The starting design was a 64-residue minibinder modelled against OTU domain-containing protein 3. Its structure, those of its variants and every outcome below were computed, and none was measured in an experiment.

Target sequence: MARRKSSEKCNQQQKPSTLKQKNKANSDDENFTCFKDQLKAMGLTLREIQGDGNCLFRALNDQLEGHTRNHLKYRFETVQYMKEHRSDFEPFVEDDIPFDQHLHNLGQPGTYAGNDAIVAFAKLHELVIVIHQLNTPLWQVKGTDKPNATELHLSYHNGDHYNSVRKIGDNTQGPASIRLAVSQHEV

Starting binder sequence: MAFSFEFIAPNASKEEFKKYVKQLKKDGFIIEHIFEENGEYIARIIAKKGKELPFSLESLLKLQ

This is the structural model for those sequences.
């Protein structure tokens, strides 16, 4: 064994099934820790959102109001906006079903919401949505060109979940009120 | 309708940012401007009509 002596270390590796689970658990734990460290470097932290098909709208609700009780209202308003702006959103739907069926599905509680919902929400509320991901550049979805528009900050995890991003120490039941360090460099 | 997005790569090297921009062009996005602000690279992105879909954040996870 050119790179390592394993004779002594075999006793330390006495749980093969635990090792396999440990490798997956360590990778997930390390990724989540790294993500928190990435946000911490920006003065930010995660507020965890329930892992259900409503997480996008719950996270947006938390960004705006500091709670998730109105998430179904936000889902409904977003769907209504897309109905009223059909020509702007129909080209976004790539799932080979009719647009009206797509919107009906999106209007159902628990339905996974995609990037079209994010764009519609940003436009409806005339704000910017910022998406954070581990070791990934930020996306800003601008629903308006107005200077100093409100920013909503979400974190995107494992390709299927959103959490709310808050300032470190923010335990309030109010708006997150975050601005990117880049956009904050005014003179 | 075209949507305007900003792609910001905090702490990215110039070469890493170039790779991201190359992938965005391959995905059908139009790069309107590239600029640097406070040591960070920023691309302002416009999709053409019929290519105005915001790309999945998952596709960016596959870069590099």
């Amino acid at each position: 064994m050119a790179r390592r002596k394993s004779s002594e270390k075999c006793n330390q590796q006495q749980k093969p099934s635990t090792l396999k689970q440990k490798n997956k658990a360590n990778s997930d734990d390390e990724n989540f820790t790294c993500f928190k460290d990435q946000l911490k470097a920006m003065g930010l932290t995660l507020r965890e959102i329930q892992g259900d098909g409503n997480c996008l709208f719950r996270a947006l609700n938390d960004q705006l109001e500091g709670h998730t009780r109105n998430h179904l209202k936000y889902r409904f308003e977003t769907v209504q906006y897309m109905k009223e702006h059909r020509s702007d959103f129909e080209p976004f739907v790539e799932d080979d079903i009719p647009f009206d069926q797509h919107l009906h599905n999106l209007g159902q509680p628990g339905t996974y919401a995609g990037n079209d919902a994010i764009v519609a929400f940003a436009k409806l509320h005339e704000l910017v949505i910022v998406i954070h991901q581990l070791n990934t550049p930020l996306w800003q979805v601008k629903g308006t060109d107005k200077p100093n528009a409100t920013e909503l900050h979400l974190s995107y995890h494992n390709g299927d979940h959103y959490n709310s991003v808050r300032k470190i120490g923010d335990n309030t039941q109010g708006p997150a009120s975050i601005r990117l360090a880049v956009s904050q460099h005014e003179v | 309708m075209a949507f305007s997005f900003e792609f910001i790569a905090p702490n990215a090297s110039k070469e890493e940012f170039k790779k991201y921009v190359k992938q965005l062009k391959k995905d059908g996005f139009i790069i309107e401007h590239i600029f640097e602000e406070n040591g960070e690279y920023i691309a302002r992105i416009i999709a053409k009509k019929g290519k105005e879909l915001p790309f999945s954040l998952e596709s960016l996870l596959k870069l590099q």

The binder's first strand paired with a target strand, with backbone hydrogen bonds from binder Glu6 and Ile8 to target Gln140 and Leu138. Binder Phe5, Phe7, Leu24, Ile45, Phe55, Leu57 and Leu60 gathered around target Trp139, while binder Phe3 lay against target Phe92, Val119 and Lys123. Each trial edited the best design so far, called the parent, and all edits refer to binder residues.

In trial 1, A9S came out behind in the prediction. Ala9, on the first strand, had rested against target Pro137, and with serine no reliable pose was found. A hydroxyl group may be poorly accommodated against the nonpolar proline ring.

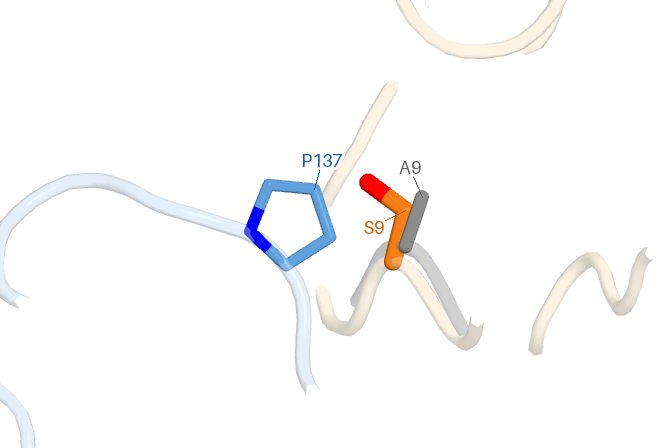
A9S beside target Pro137, with the old side chain gray, the new one orange and target residues blue, as in all close-ups. Throughout, dashed lines are the polar contacts of just the one model drawn; some don't hold up in repeat predictions, and the text doesn't count them.

Trial 2 combined L24H and I42N and fell behind the parent. Leu24, in the first helix, had packed against target Trp139, whereas Ile42 had only grazed target Val182. The variant could not be placed with confidence. Both edits made hydrophobic positions polar, so either could have been responsible.

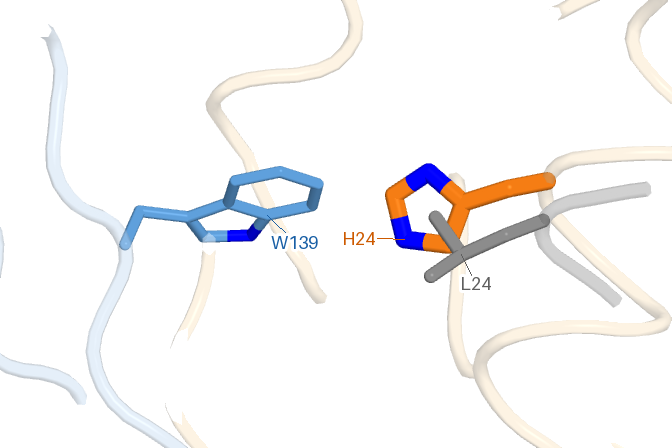
L24H beside target Trp139.

F5E with F7Q, in trial 3, also came out behind. Phe5 had covered target Val119, Trp139 and Val141, and Phe7 had covered Pro137 and Trp139. No dependable pose remained, plausibly because charged and polar groups are costly to bury against this nonpolar surface.

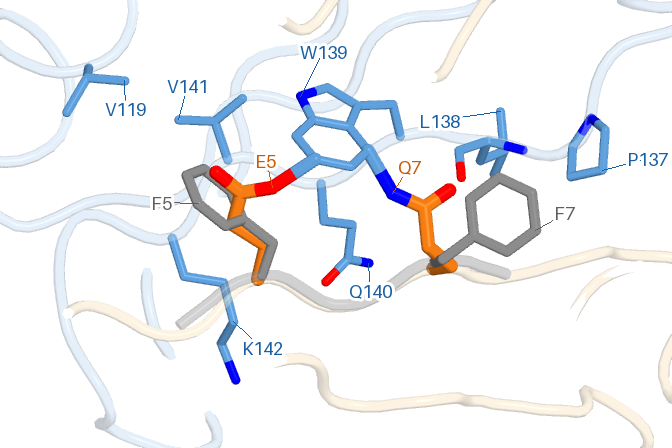
F5E and F7Q with target Val119 and the stretch from Pro137 to Lys142.

Trial 4 paired F5E with F55L, and the prediction put it behind. Phe55, in a binder loop, had touched target Trp139 and hydrogen-bonded to Asn115 through its backbone. The binder's placement was again uncertain. The shared glutamate was a reasonable suspect, although it was never tested alone.

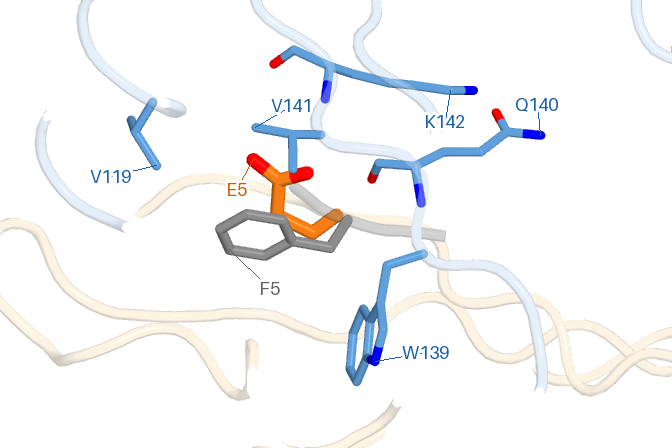
F5E, laid onto the parent's pose, near target Val119, Trp139 and Val141.

The parent stayed ahead of A9E and L60F in trial 5. These edits put a charge where Ala9 had met target Pro137 and a larger ring where Leu60 had met Trp139, and no convincing pose emerged. The result agreed with a preference for a nonpolar residue at position 9, though crowding by Phe60 could also have contributed.

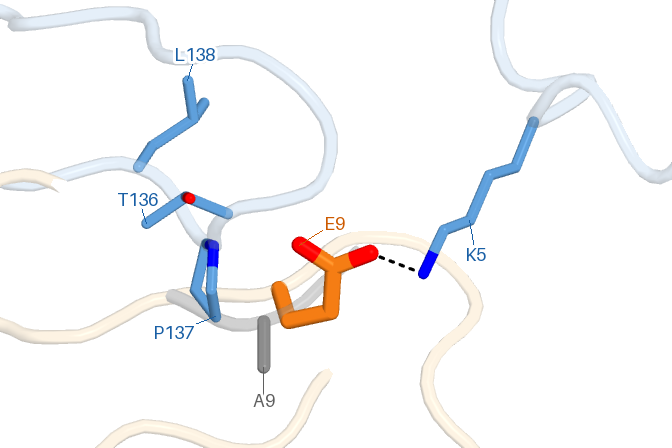
A9E near target Thr136, Pro137 and Leu138.

In trial 6, E37I and L60M came out about level with the parent, which was kept. Glu37, on the second strand, had scarcely reached target Val182, while isoleucine packed against His185. Met60 gave up the leucine's contact with target Trp139 and only brushed Thr136. The pose shifted, and gain and loss may have cancelled.

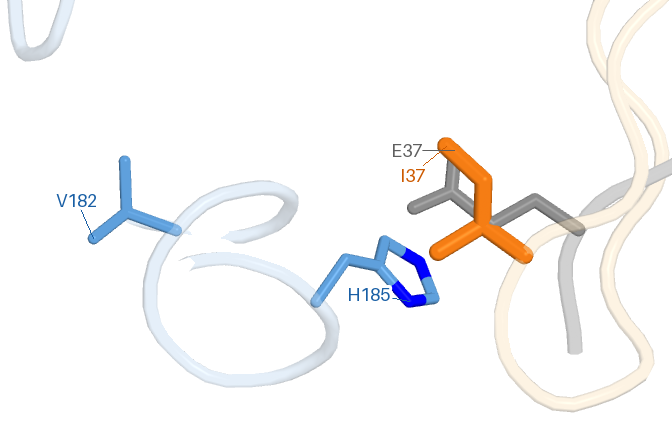
E37I with target Val182 and His185.

L24W and S56T together fell behind in trial 7. Leu24 had lain against target Trp139, and loop residue Ser56 had been at the fringe of Asn115. The variant had no trustworthy pose. Tryptophan may have been too bulky, but the added branch of threonine could not be excluded as a cause.

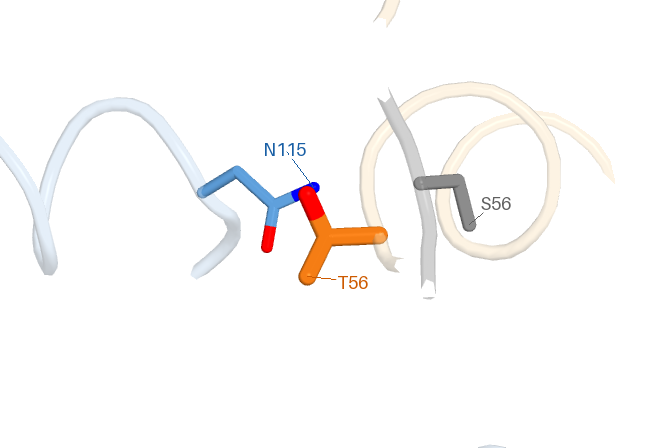
S56T, laid onto the parent's pose, beside target Asn115.

Trial 8, with E6N and L57V, came out ahead in the prediction and became the parent. Asn6 kept the backbone pairing with target Gln140 and exchanged a salt bridge to Lys142 for packing and a further hydrogen bond with Gln140. Val57 lost the leucine's contacts with target Ile131, Gln133, Trp139 and Tyr156. The short amide may have reinforced the strand pairing, but the two edits were not separated.

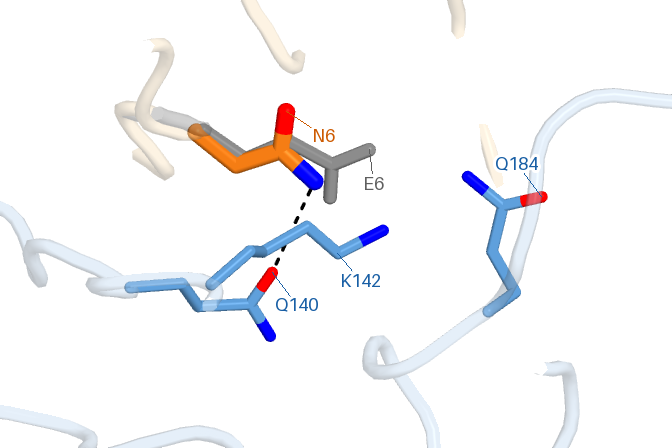
E6N with target Gln140, Lys142 and Gln184.

I45V and L61N moved ahead in trial 9, and both were carried forward. On the third strand, Val45 packed against target Trp139 as isoleucine had. In the second helix, Leu61 had by then only skimmed target Thr136, whereas Asn61 hydrogen-bonded to it. An amide plausibly suited this polar neighbor, although the smaller valine may also have helped.

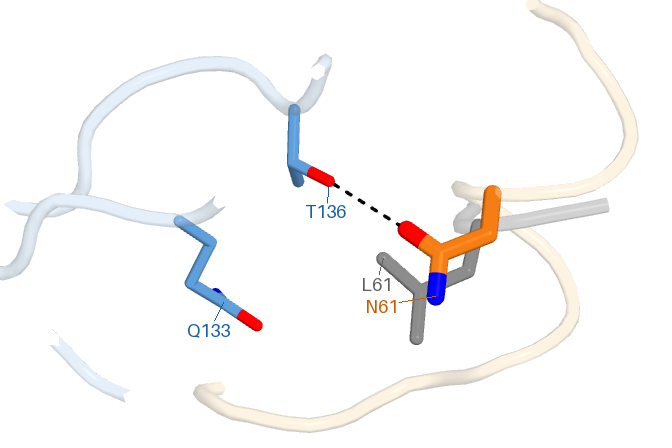
L61N with target Gln133 and Thr136.

Trial 10 introduced E37R and E40A, which came out far ahead and formed the new parent. Neither glutamate had held a steady contact in the preceding parent. Arg37 hydrogen-bonded to the backbone of target Gln184 and His185, and Ala40 packed against Val182. Binder Ile8 also gained target Ser183, while binder Pro10 left Leu138. Together, a long hydrogen-bond donor and a small nonpolar group appeared to suit the target's C-terminal tail, which ends in the acidic Glu186.

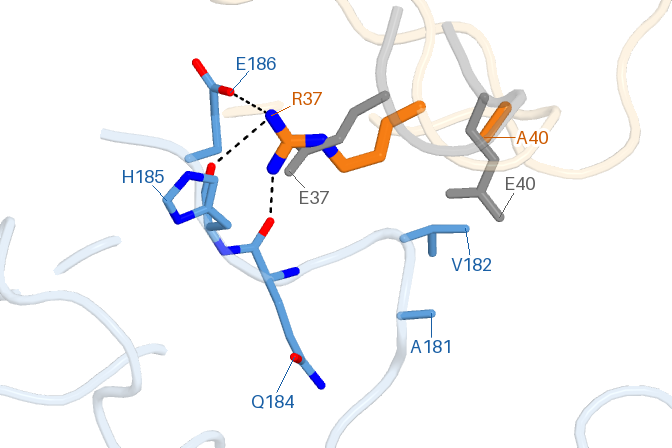
E37R and E40A with target Ala181, Val182, Gln184, His185 and Glu186.

In trial 11, V57L came out ahead and was kept, restoring the original leucine. Neither side chain made a lasting target contact in this setting, so the benefit was probably indirect. Binder Pro54 gained a backbone hydrogen bond to target Trp139, and binder Arg37 packed against Gln184. This made Asn6 the likelier source of the gain in trial 8.

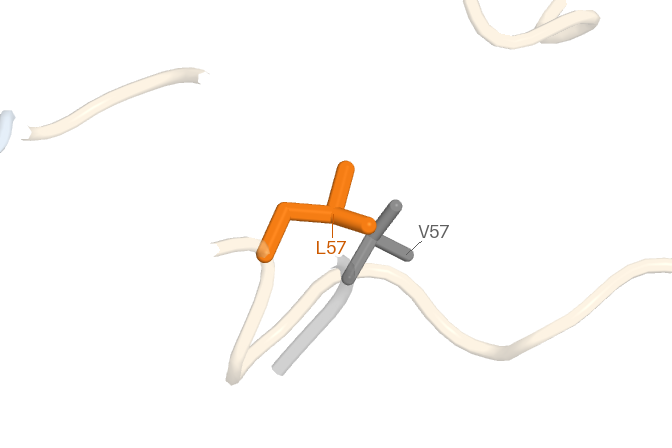
V57L, with no target residue close enough to be drawn.

The prediction placed Y20R with N61D far behind in trial 12. Arg20, in the first helix, retained the tyrosine's packing on target Pro137 and added a hydrogen bond to the Asn135 backbone. Asn61 had by then only grazed target Leu134 and Thr136, and Asp61 made no steady contact. Binder Leu53 lost its backbone hydrogen bond to target Asn115. These modest changes did not account well for so large a drop.

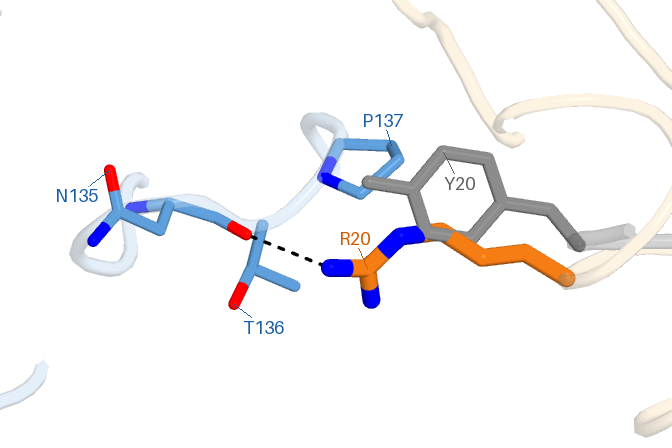
Y20R with target Asn135, Thr136 and Pro137.

F3N and F7I, in trial 13, finished far behind. In the parent, Phe3 had lain among target Asp88, Phe89, Phe92, Val119 and Lys123, and Phe7 had covered Pro137 and Trp139. The variant could not be reliably positioned. Polarity at position 3, loss of the flat ring at position 7, or both may have undermined the nonpolar packing.

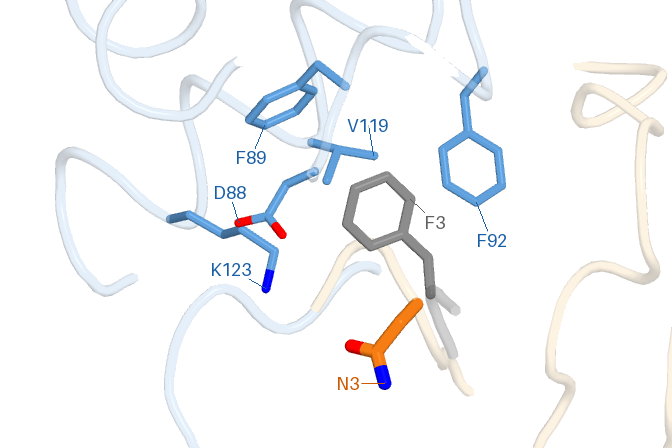
F3N, laid onto the parent's pose, among target Asp88, Phe89, Phe92, Val119 and Lys123.

Trial 14 tested E15K, which was roughly even with the parent and was not adopted. This helix position had no stable target contact with either charge. Elsewhere, binder Met1 gained packing on target Asp88 and binder Arg37 lost its packing on Gln184, with little net effect.

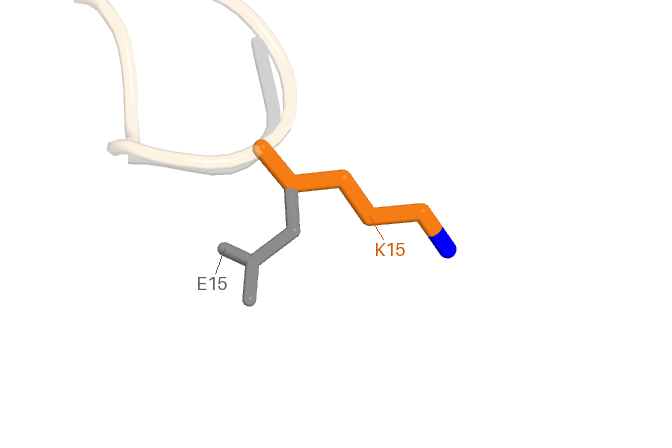
E15K, with no target residue near enough to be shown.

In trial 15, F3L and Y20N came out ahead and were carried forward. Leu3 kept only target Phe92 from the phenylalanine's wider patch, Asn20 still packed against Pro137, and binder Pro10 regained target Leu138. Neither aromatic ring was therefore required in the model. Smaller side chains may have let the binder settle better, but the contacts did not show which edit helped.

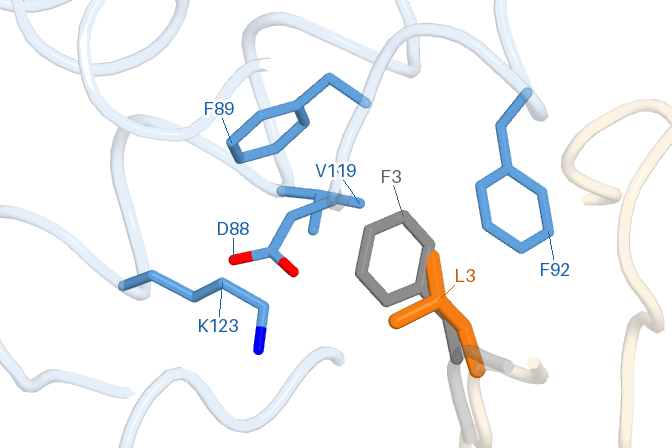
F3L among target Asp88, Phe89, Phe92, Val119 and Lys123.

N6Q with K49W fell far behind in trial 16. Gln6 preserved the backbone pairing with target Gln140 but lost the asparagine's packing and additional hydrogen bond. Trp49, in a loop, touched target Pro91 as lysine had. Binder Pro10 also lost target Leu138, and binder Pro54 its hydrogen bond to Trp139. Glutamine may have been too long, as glutamate perhaps was, although the bulky tryptophan could have shared the blame.

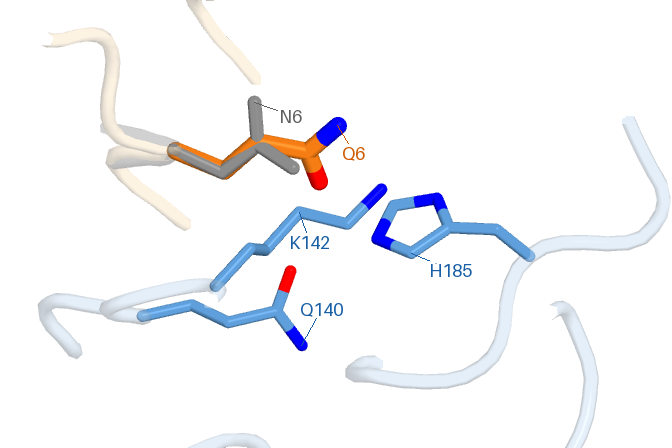
N6Q with target Gln140, Lys142 and His185.

Trial 17 combined K51R and P54A and came out far behind the parent. Lys51 had been marginally in touch with target Pro91 and Phe92, and Arg51 held no contact. Pro54 had packed against and hydrogen-bonded to target Trp139, whereas Ala54 merely brushed Asn115. Binder Phe55 lost its backbone bond to target Gln133, and binder Pro10 and Asn20 lost their packing. New contacts from binder Leu3, Phe29 and Asn38 did not compensate. Proline's rigidity may have held this loop in shape, though that edit was not isolated.

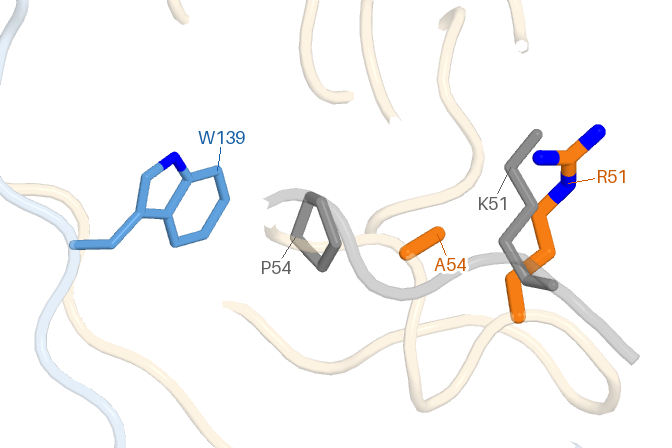
K51R and P54A with target Trp139.

The best design was thus that of trial 15, carrying F3L, E6N, Y20N, E37R, E40A, I45V and L61N. It came out far ahead of the start, with a confidently predicted interface in which binder Arg37 also formed a salt bridge to target Glu186.

Final binder sequence: MALSFNFIAPNASKEEFKKNVKQLKKDGFIIEHIFERNGAYIARVIAKKGKELPFSLESLNKLQ

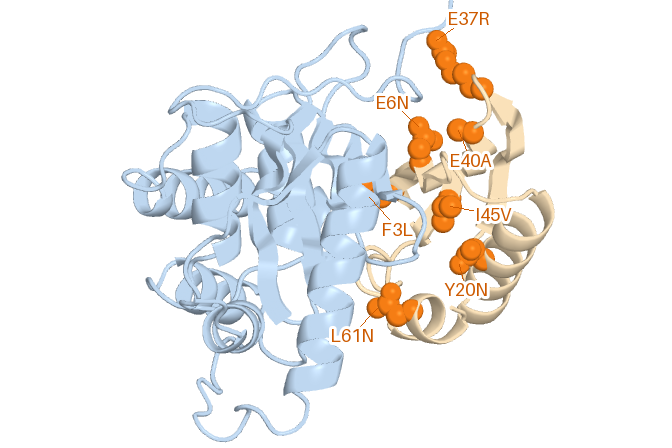
The final complex, with the target pale blue, the binder pale orange and side chains that differ from the start as orange spheres.

Overall, the predictions favored a binder strand paired with target Leu138 and Gln140, with a short amide at binder position 6. They favored nonpolar cover for target Trp139 and its surroundings, supplied by binder Phe5, Phe7, Leu24, Val45, Pro54 and Phe55, along with alanine at position 9 against target Pro137 and leucine at position 3 against Phe92. The target's tail was best met by arginine at binder position 37 together with alanine at 40, and leucine was preferred to valine at 57 despite making no steady contact.

The predictions disfavored variants with polar or charged residues at binder positions 3, 5, 7, 9 or 24, a much larger ring at 24, a longer amide at 6, no proline at 54, or charges at both 20 and 61. Apart from A9S, these edits were all made in pairs, so their individual costs remained inferences.